# Antibody substitutions against 7,8-dihydroneopterin aldolase

The target is 7,8-dihydroneopterin aldolase from Bacteroidota: MENRITINDIRSYAFHGCMAEEEKTGAFFRTDVEMETDFRQAAENDDISGTVNYAAVYGIVQAEMKIRSRLIENVAYRIFVSIKKTFPQIKHLRIRVAKLNPPMDGNVGSAAVEIND

The starting antibody Fv, numbered sequentially along each chain, is: VH: QVQLQQPGAELVQPGTSVRLSCKASGYTITEYEMHWVKQRPGQGLEWIGEIYEQYDYTNYNEKFKTKATLTVDKSSSTAYMQLSSLTSEDSAVYYCTRFLFEQLSFDYWGQGTLVTVSA VL: DIQMTQSPASLSASVGETVTITCRASGNRRNYVAWYQQKQGKSPQLLVYNTNKLADGVPSRFSGSESGTQYSLKINSLQPEDFGSYYCQHFSGSELTFGSGTKLELK

Predicted structure:
């Protein structure tokens, strides 16, 4: 039995990328967050203080996405660090950041980075 | 068909609070951000803030952080904005509007509520 | 704090004329710009999104464009129903800002 909280399809418009055009013309991003934590007591007692506040996680993702990075890896890393710092009770954290319709040769639907611990 | 229904007018006294309603129909209110916009008579549009009920997320224009409070009641499909400590500068039309993220724009607007703050 | 400089503030024109309204965002980002029409006593209506995309049902006489750091709404061959106010809207990734507006009046 897995004790997971997931927040999928967080949508953002941001300016991440190495190209000069990317600094000026934004792109759409998708972020997915998966957190392993022991929320058994919170679930048993209907107590929000014993689990991870997913609204706070959403806010963290949006705040970090507003700060431009050249590399998608860097923004994913900043999100990962900020969530772990804010919720030290998380045992394992998975962050996936995808840039939709990236400016690349050929037809590419998305380019993504995933960070796990 | 998407509709945002707002009452036409509210007459209120200075120093009080008012809660403005915006009833959404034709879509699921929790799936889109709802935004609020102020327009004083003869003046332009001013963004107040947003609420994304699905994530219990609010974000406010700095100018309105202490003036406005946004909520959504999903059971009634109604968004609310409370304006506190009313002054004559709060007399305006207030619009609710739906944000369409893929277009970064407001595709449907309520008809607006005229708030008049008078002694 | 991003500001939209919109010009002209008011414009008088006749039916059949072509007019252009412009907007410039403060700062150096070339972001999405949307345009709205607001007729007297009514709520705003979306005309253009993503700088140059027409909203559904908007006549093709409306067009949006950009040049350098400036964004434009062009209305070809004005019709009686086109008079009213026009607003640009800018999204910088963190804030939404409206232009000051342009009142388009019948000459």
């Amino acid at each position: 039995m897995e004790n997971r909280i997931t927040i999928n399809d967080i949508r953002s418009y941001a300016f991440h990328g190495c190209m000069a055009e990317e600094e000026k013309t934004g792109a759409f991003f998708r972020t997915d967050v998966e957190m392993e934590t022991d929320f058994r007591q919170a679930a048993e007692n209907d107590d929000i203080s014993g689990t991870v506040n997913y609204a706070a996680v959403y806010g963290i993702v949006q705040a970090e996405m507003k700060i431009r990075s050249r590399l998608i890896e860097n923004v994913a890393y900043r999100i990962f660090v900020s969530i772990k710092k804010t919720f030290p009770q998380i045992k394992h954290l998975r962050i996936r950041v995808a840039k939709l319709n990236p400016p690349m040769d050929g037809n590419v639907g998305s380019a993504a980075v995933e960070i796990n611990d | 068909q998407v509709q945002l229904q707002q009452p036409g007018a509210e007459l209120v006294q200075p120093g009080t609070s008012v809660r403005l309603s915006c009833k959404a129909s034709g879509y699921t209110i929790t799936e889109y951000e709802m935004h609020w916009v102020k327009q004083r008579p003869g003046q332009g549009l001013e963004w107040i803030g947003e609420i994304y009920e699905q994530y219990d997320y609010t974000n406010y224009n700095e100018k309105f952080k202490t003036k406005a409070t946004l909520t959504v009641d999903k059971s009634s499909s109604t968004a609310y904005m409370q304006l506190s400590s009313l002054t004559s500068e709060d007399s305006a039309v207030y619009y609710c509007t739906r944000f369409l993220f893929e277009q970064l724009s407001f595709d449907y607007w309520g008809q607006g509520t005229l708030v008049t703050v008078s002694a | 704090d991003i500001q939209m400089t919109q010009s002209p503030a008011s414009l008088s024109a006749s039916v059949g004329e072509t007019v252009t309204i412009t907007c410039r965002a403060s700062g150096n980002r070339r972001n999405y710009v949307a345009w709205y029409q607001q007729k007297q006593g009514k709520s705003p209506q979306l005309l253009v999104y993503n700088t140059n995309k027409l909203a559904d049902g908007v006549p093709s006489r409306f067009s949006g464009s950009e040049s350098g750091t400036q964004y434009s709404l062009k209305i070809n061959s004005l019709q009686p129903e086109d008079f009213g106010s026009y607003y640009c809207q800018h999204f910088s990734g963190s804030e939404l800002t409206f232009g000051s507006g342009t009142k388009l009046e019948l000459k």

All structures and outcomes here are computed predictions, with no experiment behind them.

1. What happens with light-chain Y to P at position 32, in CDR-L1, and S to D at position 94, in CDR-L3? The modelled interface improves, and this becomes the working design. P32 still touches target Y13 but gives up F28. D94 adds a salt bridge to target K66, and light-chain R30 forms one with target E21. Charge pairing plausibly helps, though the substitutions share the credit.

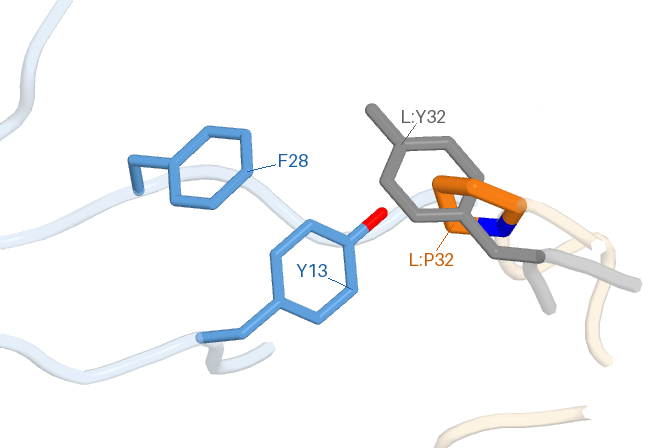
Light-chain Y to P at position 32 beside target Y13 and F28, with the old side chain gray, the new one orange and target residues blue. Each close-up shows one of several predicted models, with close polar atoms joined by dashes; a bond that most other predictions lack is treated as absent in the text.

2. What about heavy-chain Y to N at position 55, in CDR-H2? The modelled interface deteriorates sharply, leaving no reliable placement for the antibody. The tyrosine lies against target I7 and Y58 and hydrogen-bonds to the N8 backbone. Small, polar asparagine probably cannot cover that hydrophobic surface.

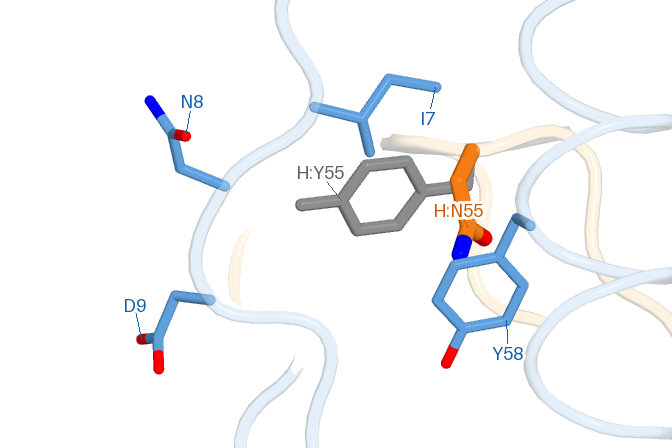
Heavy-chain Y to N at position 55, overlaid on the earlier pose, with target I7, N8, D9 and Y58.

3. How does light-chain S to D at position 92, in CDR-L3, fare? It improves the modelled interface and joins the working design. Either residue only grazes target F15, so the benefit may be indirect. Elsewhere, heavy-chain Y57 gains contact with target Q62 and a hydrogen bond to K66, while light-chain R29 reaches target K24.

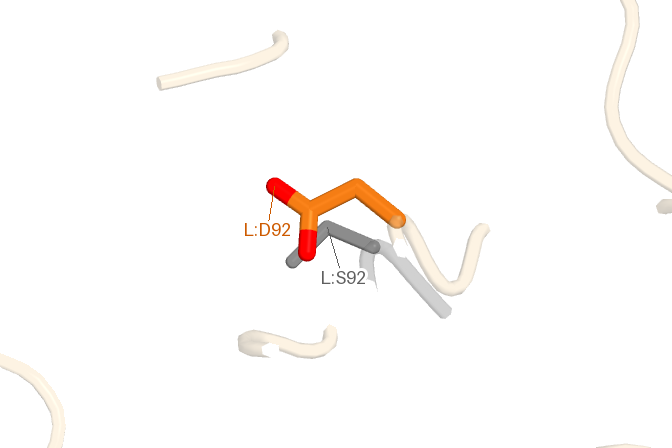
Light-chain S to D at position 92, with no target residue near enough to draw.

4. Does heavy-chain Q to L at position 54, in CDR-H2, make a difference? The modelled interface is essentially unchanged, and the substitution is set aside. Neither side chain keeps a steady hold on the target.

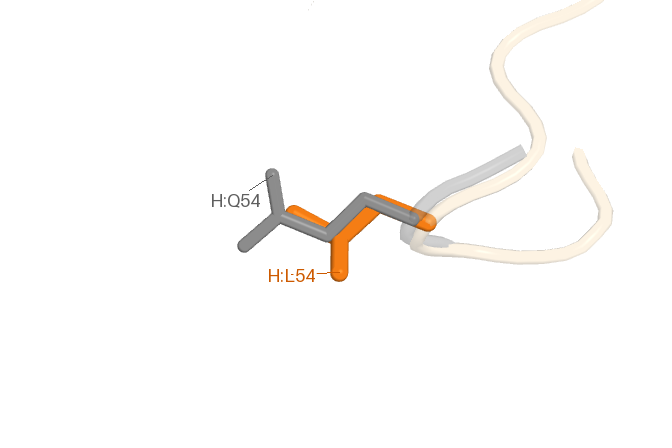
Heavy-chain Q to L at position 54, with no target residue in drawing range.

5. And heavy-chain L to I at position 100, in CDR-H3? The modelled interface stays about level, so the working design stands. These similar hydrophobic residues both lack lasting contact with the target.

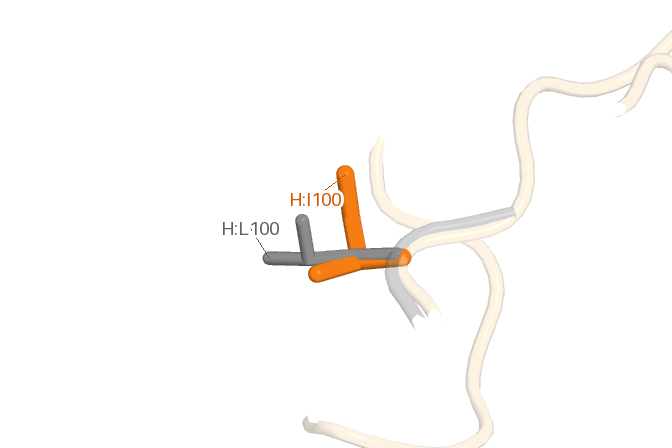
Heavy-chain L to I at position 100, with no target residue close enough to show.

6. What follows from light-chain R to I at position 29, N to G at position 31 and P to R at position 32, all in CDR-L1? The modelled interface deteriorates, and none is kept. I29 lets go of target F15 and K24. N31 lies against target Y13 and F15, hydrogen-bonding to Y13 and the G26 backbone, whereas glycine offers only a backbone bond to K24. R32 bonds to target Y13 and light-chain R30 settles against F15 and K24, apparently without compensating. R30 also loses its salt bridge, and heavy-chain Y57 its contacts with target Q62 and K66.

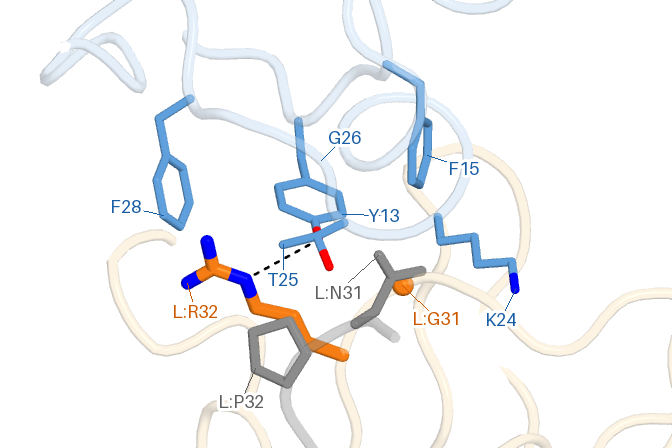
Light-chain N to G at position 31 and P to R at position 32, with target Y13, F15, K24, T25, G26 and F28.

7. What if heavy-chain Y to W at position 55 and E to V at position 102 accompany light-chain F to Y at position 91? The modelled interface deteriorates, so the working design is retained. W55 keeps target I7 and Y58 and adds Y54. But valine, in CDR-H3, cannot make the glutamate's salt bridge to target R11, and Y91, in CDR-L3, loosens against target Y13. The lost charge pair is a plausible cause, though it is not isolated.

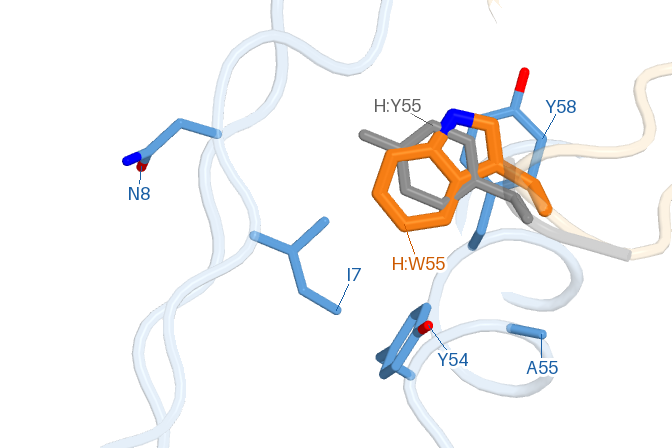
Heavy-chain Y to W at position 55, with target I7, N8, Y54, A55 and Y58.

8. What comes of combining heavy-chain Q to L at position 54 and L to I at position 100 with light-chain R to Y at position 29? The modelled interface improves, and all three enter the working design. Y29 rests on target F15 and K24 as arginine does, but its uncharged ring may better suit a phenylalanine and a lysine. Light-chain G27 gains a backbone hydrogen bond to target K24 and D92 closes on F15, although R30 loses its salt bridge and F91 slackens against Y13. Heavy-chain L54 merely brushes target Y54, and I100 stays clear. Both are neutral alone, which points toward Y29 without excluding a joint effect.

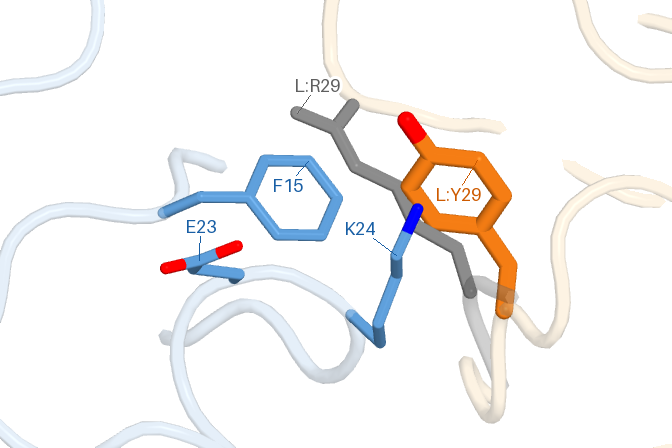
Light-chain R to Y at position 29, with target F15, E23 and K24.

9. How does the design respond to heavy-chain F to I at position 101 with light-chain F to R at position 91? The modelled interface deteriorates severely, with no dependable pose, and both are dropped. F101, in CDR-H3, spreads across target strand residues R11, S12, Y13 and F28. Branched isoleucine may fit that surface poorly, or R91 may bring an unwelcome charge near target Y13.

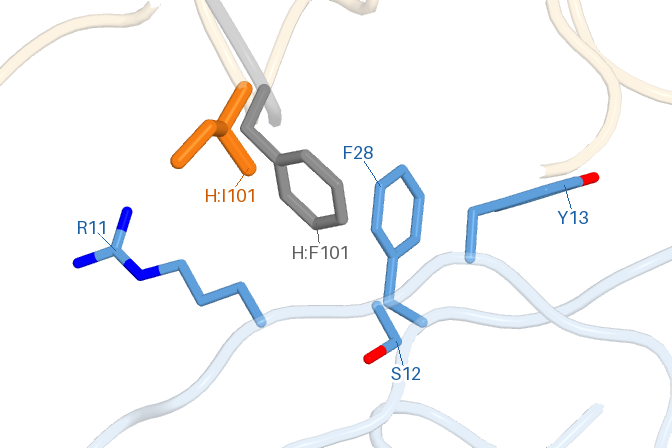
Heavy-chain F to I at position 101, laid onto the earlier pose, with target R11, S12, Y13 and F28.

10. Where do heavy-chain Y to S at position 55 and light-chain N to D at position 31 lead? To a large deterioration of the modelled interface, and neither is adopted. S55 keeps target Y58 but loses I7 and Y54, again suggesting a need for bulk. D31 preserves the asparagine's contacts, yet nearby light-chain Y29 leaves target F15, G27 loses its bond to target K24, and R30 sits close to that like-charged lysine. Either substitution could contribute.

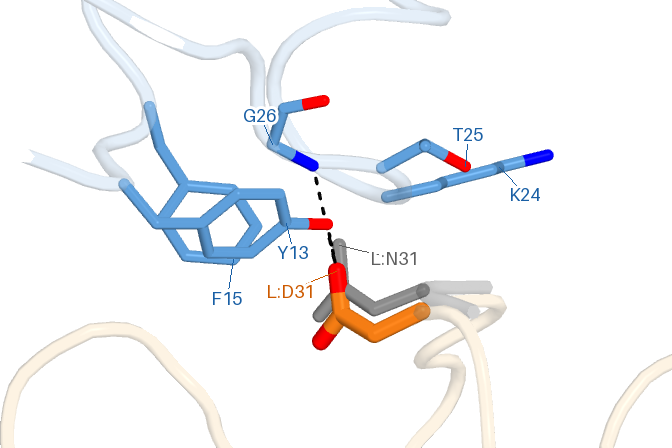
Light-chain N to D at position 31, with target Y13, F15, K24, T25 and G26.

11. What results from light-chain Y to L at position 29, N to D at position 31 and G to L at position 93? The modelled interface deteriorates greatly, and the variant, lacking a trustworthy pose, is discarded. It removes the ring against target F15 and K24 and puts a charge beside Y13. It also adds bulk in CDR-L3, where glycine skims target Y13 and K66. These effects cannot be separated.

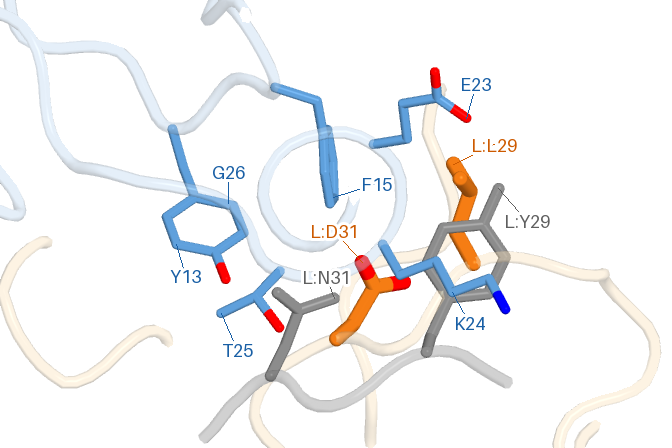
Light-chain N to D at position 31 and Y to L at position 29, with target Y13, F15, E23, K24, T25 and G26.

12. What about heavy-chain F to L at position 101 with light-chain G to R at position 93? Again the modelled interface deteriorates sharply, no convincing pose emerges, and the working design stands. Leucine lacks the flat ring that covers target Y13 and F28, while arginine could crowd the site or repel target K66.

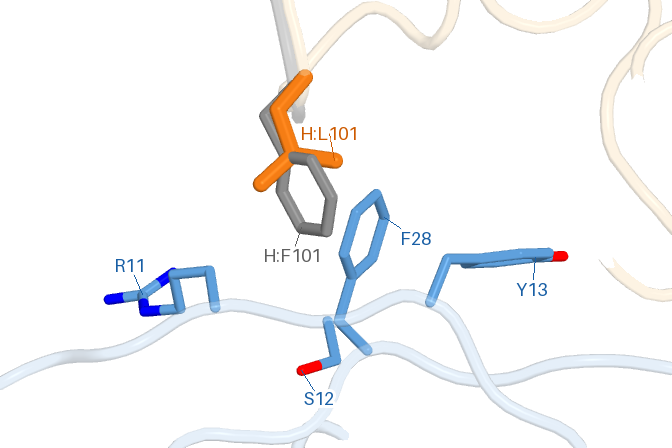
Heavy-chain F to L at position 101, with target R11, S12, Y13 and F28.

13. What happens on pairing heavy-chain L to Q at position 54 with light-chain P to Y at position 32 and D to G at position 92? The modelled interface deteriorates markedly, and nothing carries forward. Q54 loses a faint touch on target Y54, and G92 withdraws from F15, while Y32 reaches target F28 and light-chain F91 regains Y13. These contacts hardly explain so large a decline. Trading proline away and introducing glycine may loosen the loops.

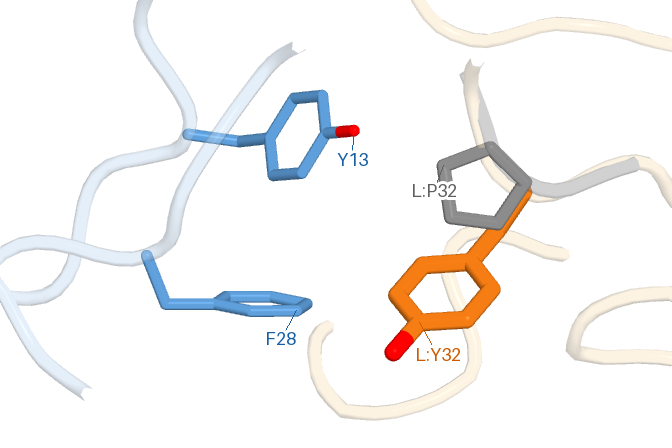
Light-chain P to Y at position 32, with target Y13 and F28.

14. What does light-chain Y to I at position 29 do alone? The modelled interface deteriorates, so tyrosine stays. Isoleucine holds target K24 but loses F15. Light-chain N28 gains contact with K24, but G27 loses its bond there and D92 leaves F15. The ring's reach seems to support this whole corner.

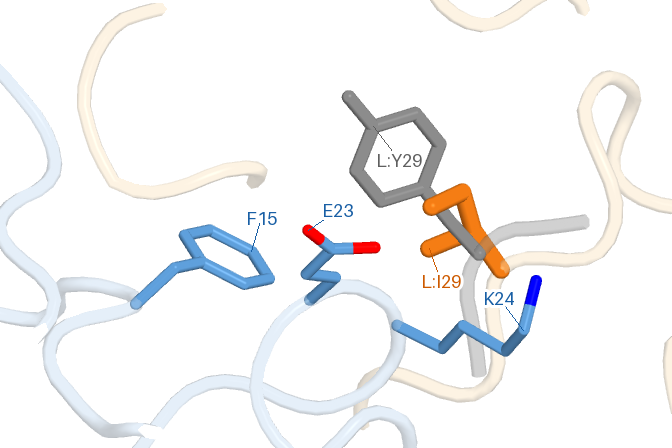
Light-chain Y to I at position 29, with target F15, E23 and K24.

The best design overall is variant 8, with a confidently modelled interface far improved over the start: VH: QVQLQQPGAELVQPGTSVRLSCKASGYTITEYEMHWVKQRPGQGLEWIGEIYELYDYTNYNEKFKTKATLTVDKSSSTAYMQLSSLTSEDSAVYYCTRFIFEQLSFDYWGQGTLVTVSA VL: DIQMTQSPASLSASVGETVTITCRASGNYRNPVAWYQQKQGKSPQLLVYNTNKLADGVPSRFSGSESGTQYSLKINSLQPEDFGSYYCQHFDGDELTFGSGTKLELK

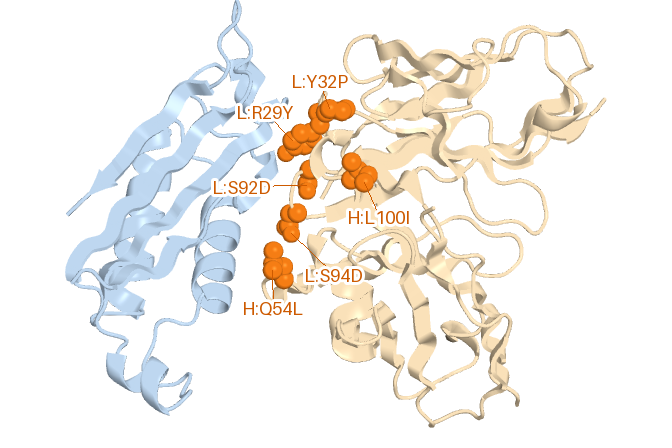
The whole final complex, with the target pale blue, the binder pale orange and side chains differing from the start as orange spheres.

What does this target want from a binder? The predictions favor aromatic side chains on separate patches: heavy-chain Y55, flanked by Y52 and Y57, around target Y58; heavy-chain F101, beside L104, on target Y13 and F28; and light-chain Y29 on target F15 and K24. They favor acidic partners for the target's basic residues, with heavy-chain E102 facing R11 and light-chain D94 facing K66. In the light chain they also favor a neutral hydrogen-bonding N31, along with P32, D92 and a small G93. Heavy-chain positions 54 and 100 appear tolerant of the substitutions tried.

The clearest things to avoid are a small polar residue at heavy-chain 55 and isoleucine at light-chain 29. Aliphatic residues at heavy-chain 101 or 102, aspartate at light-chain 31 and bulk at light-chain 93 also look unfavorable, though that evidence comes only from combined substitutions.